Engineer: The target is a TF-B3 domain-containing protein from Solanum lycopersicum.

Target sequence: GRRKAITCKVRNVHDKYGADIFRSGRATQPKNPYFVAKMRAKMRNQLYVPIDVVRDYKLELPPTMIIRDSVGREFETKVNKWSNGTTWLVGGWRNLCRWNLVEKDDRCICEFVRGKCGRVLYLQIQVLYEGSNSHRNNK

Starting minibinder: QELSEFERFLNGEVIDEDAQEEAKEVFTKVFPDYGNISIDDFLEDVLYDEEYVEKVLKALRAQ

Backbone model:
Amino acid sequence: GRRKAITCKVRNVHDKYGADIFRSGRATQPKNPYFVAKMRAKMRNQLYVPIDVVRDYKLELPPTMIIRDSVGREFETKVNKWSNGTTWLVGGWRNLCRWNLVEKDDRCICEFVRGKCGRVLYLQIQVLYEGSNSHRNNK
Amino acid sequence: QELSEFERFLNGEVIDEDAQEEAKEVFTKVFPDYGNISIDDFLEDVLYDEEYVEKVLKALRAQ
Repeated sequence: GRRKAITCKVRNVHDKYGADIFRSGRATQPKNPYFVAKMRAKMRNQLYVPIDVVRDYKLELPPTMIIRDSVGREFETKVNKWSNGTTWLVGGWRNLCRWNLVEKDDRCICEFVRGKCGRVLYLQIQVLYEGSNSHRNNK
Repeated sequence: QELSEFERFLNGEVIDEDAQEEAKEVFTKVFPDYGNISIDDFLEDVLYDEEYVEKVLKALRAQ
């Protein structure tokens, strides 16, 4: 996420859409490279991966990778890289959202779990549910 | 029309490189004060911050 570097007197933990989550203790900030996605009602077939996360952590994303939910379900996804430098995960993501009953405005902490060589082994997903009415079991 | 194209992008109907850049152009035509934001910043603002999406949709519907 972006930094508020100009006026910062206190250490900044910046993730554009997740700082309140970590500050409030709703979730623990991952040690691995991560980003937080806020879910729309649509566009469930694809997940955008921010350029700065890939570049700054030098992530090596294979053409196909695994995404894993909080209870260990695994979904295979394709990594699409477009010539404008953007990276998208295609496939699998819709199924993860369906199994986890993801709805509009939920947030997903997306953590790249790497092996010792820096190779990404899988993307770990934690869903933070924003609705109060939930057959969706908030754990 | 620009509204229809922007909505198709937001719905994930077309997201290739050209569609991404066209959606960004629609956004900046509506809000020229945003200037030449990067594709990364645009996508993060549009996909992960619904406030900006709502502002663009409101402006486009008013036209």

Analyst: Every structure and binding effect discussed here is predicted rather than measured.

Engineer: What do the binder changes V14I and I15L do?

Analyst: Predicted binding is greatly reduced. In the starting binder's loop, V14 has no steady partner, while I15 rests against target Q46 and W88. The mutant cannot be placed reliably, so its contacts are unknown.

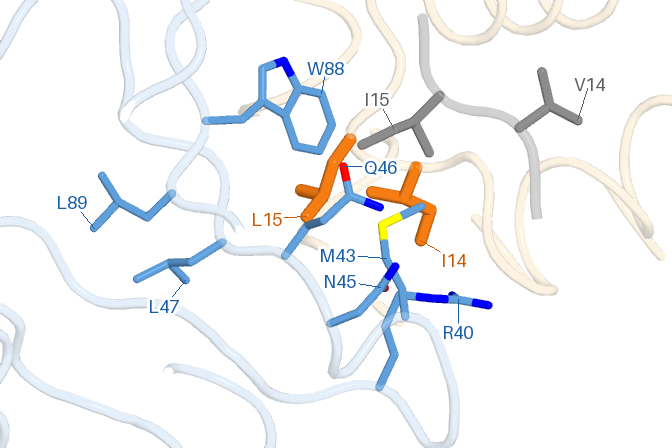
V14I and I15L overlaid on the earlier pose near target Q46 and W88, with old side chains gray, new ones orange and target residues blue. Here and below, any dashes link polar atoms that lie close in one sampled model; the discussion ignores those that don't recur across predictions.

Engineer: What about E17G, in helix 2?

Analyst: It is computed to be favorable and becomes the running best. E17 lay against target W82, S83 and N84, hydrogen-bonding to S83; glycine only grazes W82 and N84. The binder shifts, its F9 reaching target M43 and its N11 hydrogen-bonding to target K42, though its L47 loses some packing. Removing the side chain may let the binder settle better overall.

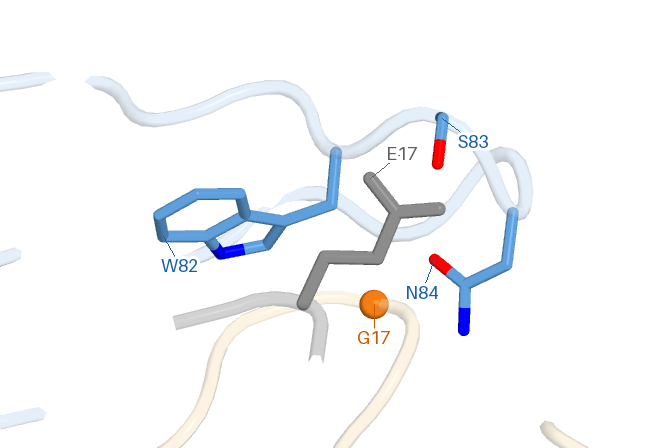
E17G beside target W82, S83 and N84.

Engineer: And Y48F with E50I?

Analyst: The calculation strongly disfavors them. Binder loop residue Y48 touched target K38, M39 and R40 and hydrogen-bonded to the K38 backbone; phenylalanine, lacking the hydroxyl, keeps only K38 packing. In helix 4, isoleucine loses E50's salt bridge to target K104. Either polar loss could matter.

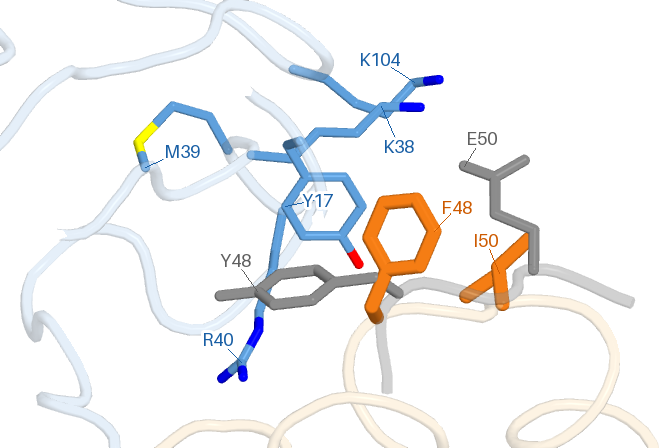
Y48F and E50I with target K38, M39, R40 and K104.

Engineer: How do L10F and E21A fare?

Analyst: Predicted binding is reduced. Position 10, in helix 1, keeps its backbone hydrogen bond to target R40, but alanine cannot make E21's hydrogen bond to target N84. That is a plausible cost, though the changes are not separated.

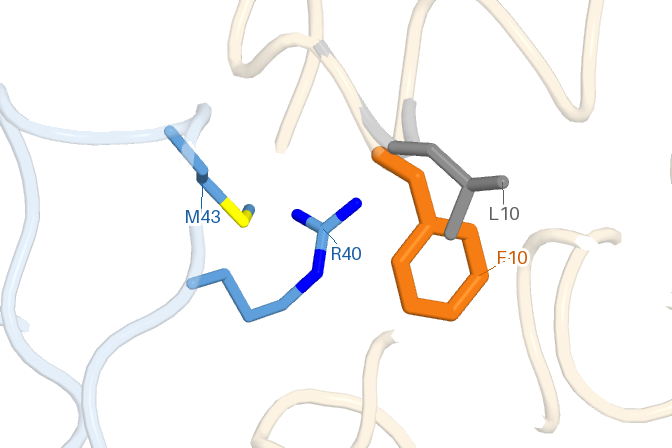
L10F near target R40 and M43.

Engineer: What does I15L do alone?

Analyst: It is computed to be highly unfavorable. Leucine still meets target Q46 and W88 and adds M43, while binder E50 swaps its salt bridge from target K104 to R40. Binder E44 nears the like-charged target D52, but these contacts hardly explain so large a drop.

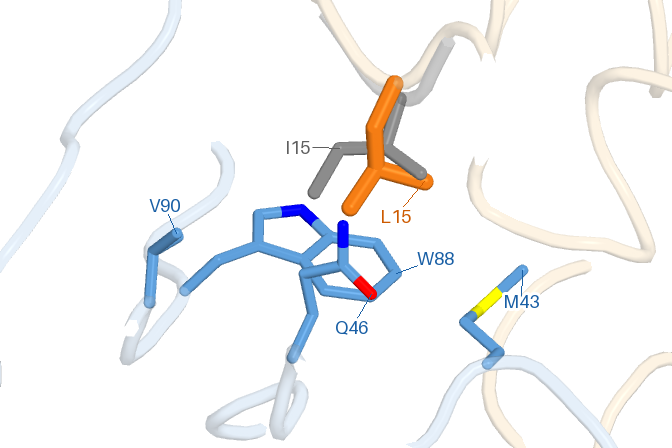
I15L among target M43, Q46 and W88.

Engineer: Suppose I15L comes with G17E, D33E and I39L?

Analyst: Predicted binding is sharply reduced. L15 retains target Q46 and W88, and E17 regains its hydrogen bond to target S83. However, the pose moves, and binder E21 loses target N84. In helix 3, position 39 trades packing against target T86 for a faint touch of N84, while loop position 33 loses its marginal contacts. No single cause stands out.

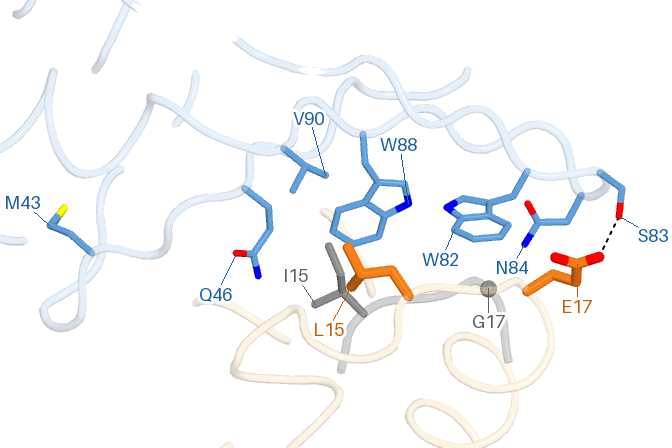
I15L and G17E with target Q46, S83, N84 and W88.

Engineer: What of N11Y, G17A, D33E and D45L?

Analyst: Predicted binding is essentially unchanged, so the E17G design remains the running best. Tyrosine replaces a hydrogen bond to target K42 with packing, alanine meets target N84, E33 has no steady partner, and leucine gives up D45's salt bridge to target K16. The shifted binder gains backbone hydrogen bonds to target R44, which may offset the losses.

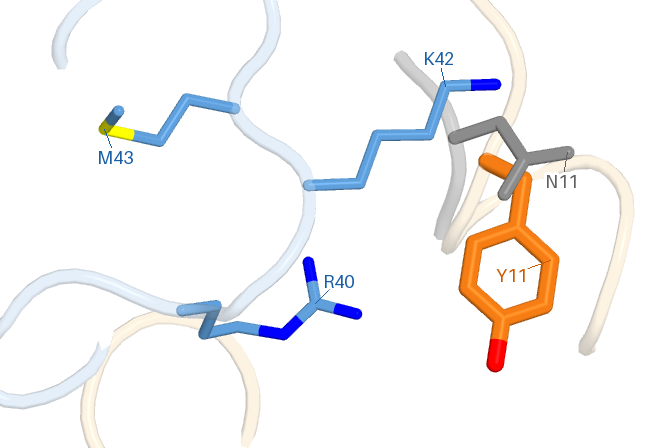
N11Y beside target R40, K42 and M43.

Engineer: And G12Y, E21K, D33S and E44S?

Analyst: That mutant is heavily disfavored by the calculation and has no dependable pose. Previously, G12's backbone hydrogen-bonded to target Q46, E21 bonded to target N84, and E44 lay against target Y48 and P50. Tyrosine might restrict a loop shape that glycine allows, but its share is unknown.

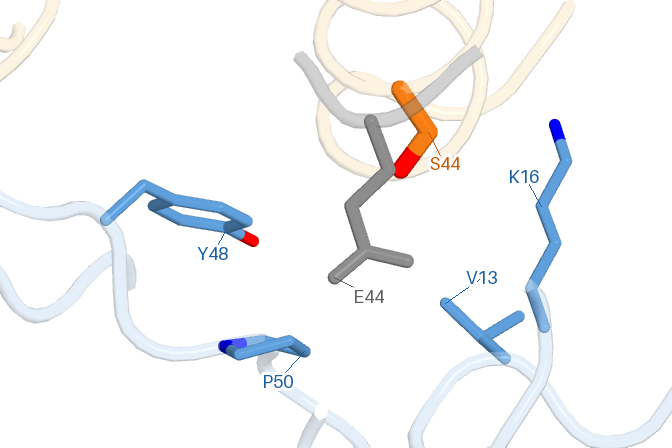
E44S overlaid on the earlier pose near target Y48 and P50.

Engineer: How does I15M compare?

Analyst: It is computed to be unfavorable. Methionine keeps target W88 but exchanges Q46 for M43, and binder F9 loses its own contact with M43. The longer, flexible side chain may disturb neighboring packing.

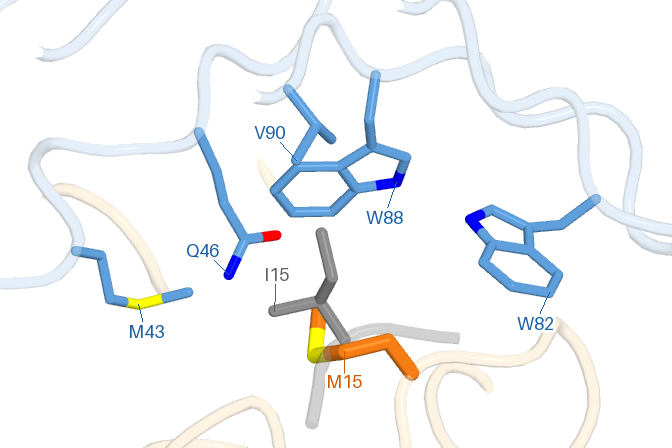
I15M with target M43, Q46 and W88.

Engineer: What happens with N11I, E21R, Y34M and I39K?

Analyst: Predicted binding is greatly reduced, and no trustworthy placement emerges. N11 and E21 had hydrogen-bonded to target K42 and N84, Y34 brushed target I6 and C8, and I39 sat against target T86. Lost hydrogen bonds or a charge at a packing position could contribute.

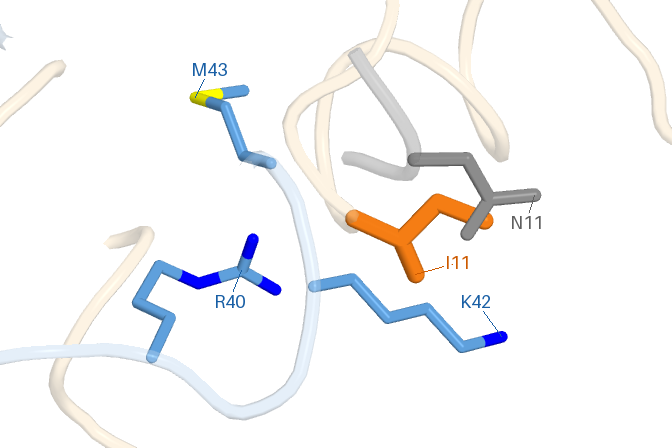
N11I overlaid on the earlier pose near target K42.

Engineer: And D33E with L47E?

Analyst: The pair is computed to be very unfavorable, with the pose unresolved. D33 only skimmed the target's N-terminal residues, while binder L47, in helix 3, hydrogen-bonded through its backbone to target R40. Glutamate could keep that bond, so any harm from it may lie in replacing a hydrophobic side chain with a charge.

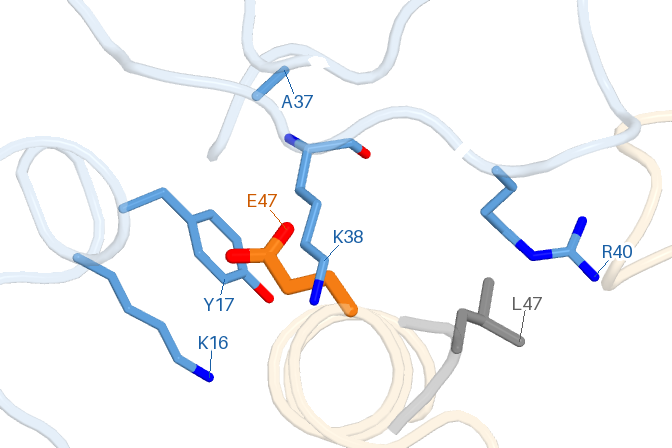
L47E overlaid on the earlier pose near target K38 and R40.

Engineer: What about F9L, I15F, L43F and E50R?

Analyst: The calculation strongly disfavors them and gives no reliable pose. F9, I15 and L43 had together covered target M43, Q46, Y48, T86 and W88, and resizing all three may spoil that fit. Arginine also reverses the charge that paired with target K104.

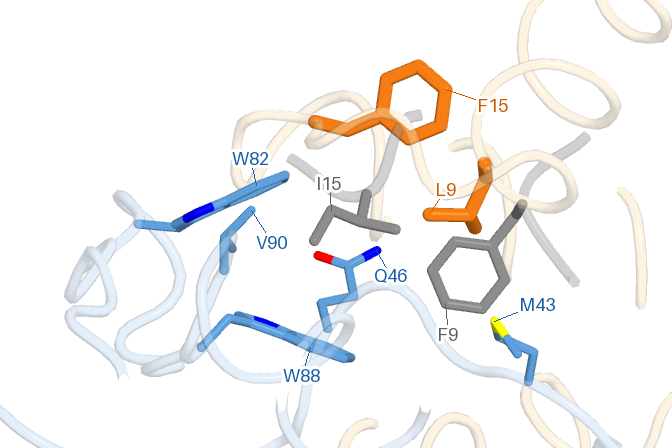
I15F and F9L with target M43, Q46 and W88.

Engineer: How about D16E, D33N, L47F and E50L?

Analyst: Predicted binding is much reduced. Loop residue D16 had leaned on target W82, binder L47's backbone bonded to target R40, and E50 paired with target K104. Leucine cannot form that salt bridge, but without a credible pose the cause stays open.

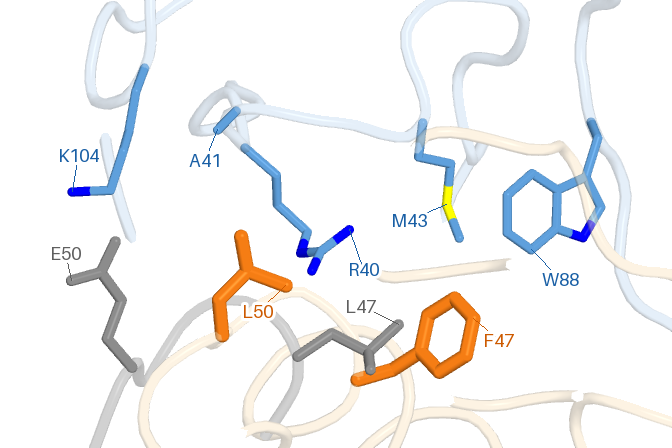
E50L and L47F overlaid on the earlier pose near target R40, M43 and K104.

Engineer: And E44K with L47K?

Analyst: They are computed to be highly unfavorable, leaving the binder's placement uncertain. The original residues made backbone hydrogen bonds to target Y17 and R40, respectively. Two lysines on helix 3 may be repelled by a target surface bearing K16, K38 and R40.

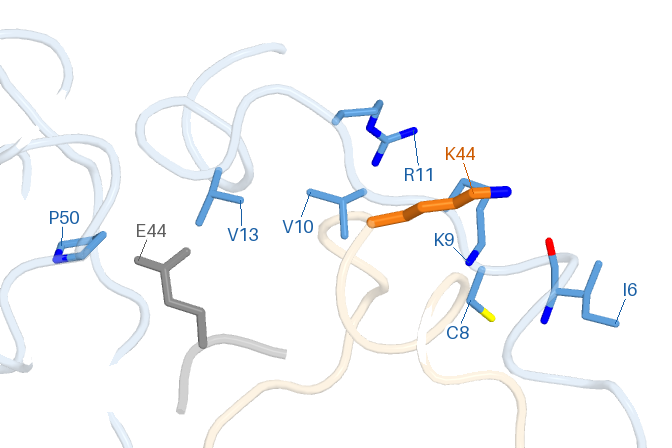
E44K overlaid on the earlier pose near target R11, V13 and P50.

Engineer: What do E44T and E50D do?

Analyst: Predicted binding is improved, and both join E17G in the running best. Threonine keeps the backbone bond to target Y17 and the packing against target Y48 and P50. The shorter aspartate retains the salt bridge to target K104 without sitting close to target D105. Less charge repulsion may help, though neither change is isolated.

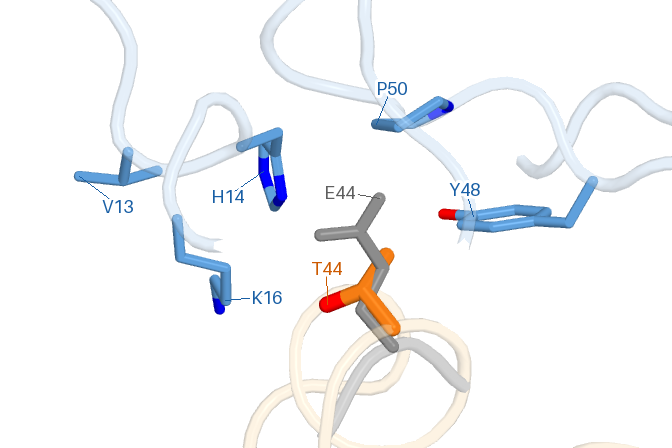
E44T beside target K16, Y48 and P50.

Engineer: What about G12T and L47W?

Analyst: This mutant is strongly disfavored by the calculation. Tryptophan preserves leucine's contacts with target R40 and M43, but threonine loses G12's backbone bond to target Q46. The loop's contacts rearrange, with binder I15 leaving target Q46 and W88, which suggests that glycine supports the loop's fit.

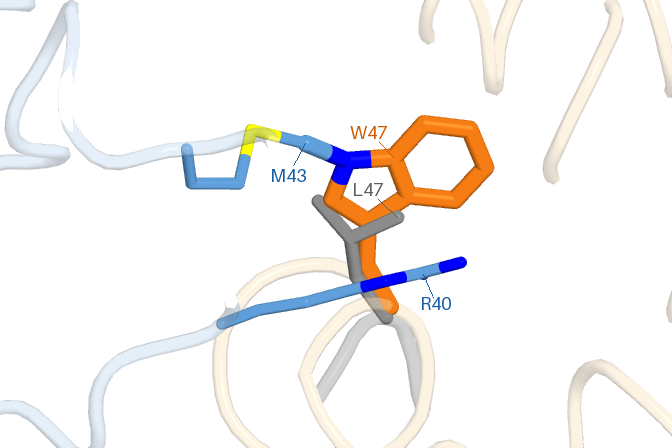
L47W near target R40 and M43.

Engineer: And F6I, I15L, L47V and D50E?

Analyst: The combination is favored by the calculation and becomes the running best. Position 6, in helix 1, still has no steady partner, and valine keeps the contacts with target R40 and M43. L15 leaves target Q46 and W88 and merely brushes W82, while binder F9 now lies against W88. E50 pairs with target R40 instead of K104, and G12 adds a backbone bond to target N45, although T44 loses its bond to target Y17. Such repacking may explain why I15L is tolerated here despite its cost alone.

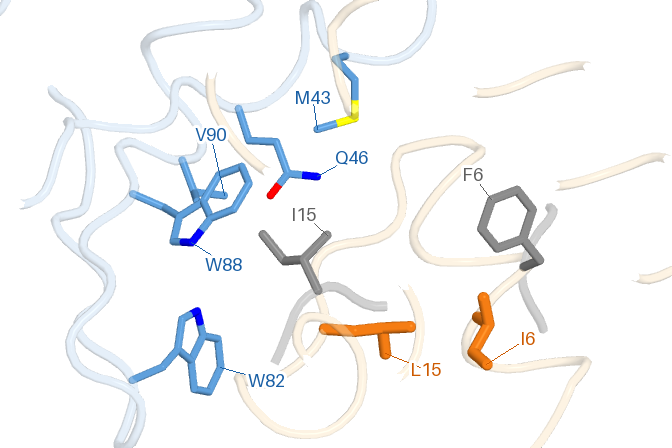
I15L and F6I with target Q46, W82 and W88.

Engineer: Which design is best overall?

Analyst: That one, carrying F6I, I15L, E17G, E44T and L47V, with position 50 back to glutamate. Its predicted binding is greatly improved over the start, and its interface is modelled with confidence.

Final sequence: QELSEIERFLNGEVLDGDAQEEAKEVFTKVFPDYGNISIDDFLTDVVYDEEYVEKVLKALRAQ

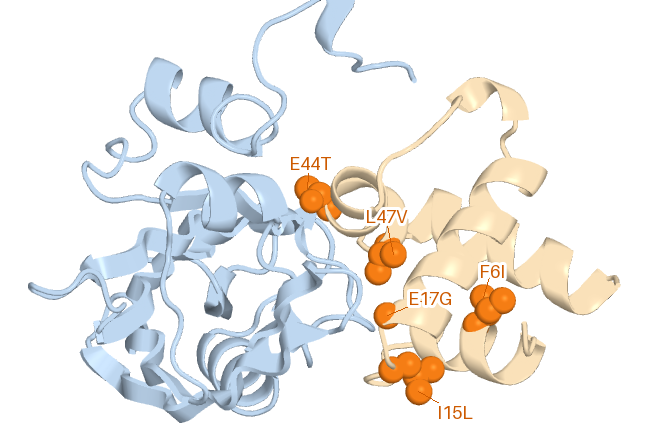
The final complex, with the target pale blue, the binder pale orange and side chains that differ from the start as orange spheres.

Engineer: So what does this target want from a binder?

Analyst: The predictions favor hydrophobic side chains at binder F9 and L43 against target W88, and at V47 against target M43. Around them, binder N11 hydrogen-bonds to target K42, Q20 and E21 to target N84, and D40 to target Y48, while the binder's own Y48 offers its hydroxyl to the target backbone. Acidic binder residues pair with basic target ones: D45 with R11 and K16, D49 with K38, and E50 with R40.

On the binder, the predictions also favor glycine at 17 and, less certainly, glycine at 12 and threonine at 44. They argue against charge at 47, lysine at 44, replacing E21 or removing Y48's hydroxyl, though those warnings all come from combined changes. Position 15 depends on its surroundings: isoleucine is preferred when only that residue varies, and leucine is accommodated only in the design where F9 covers target W88.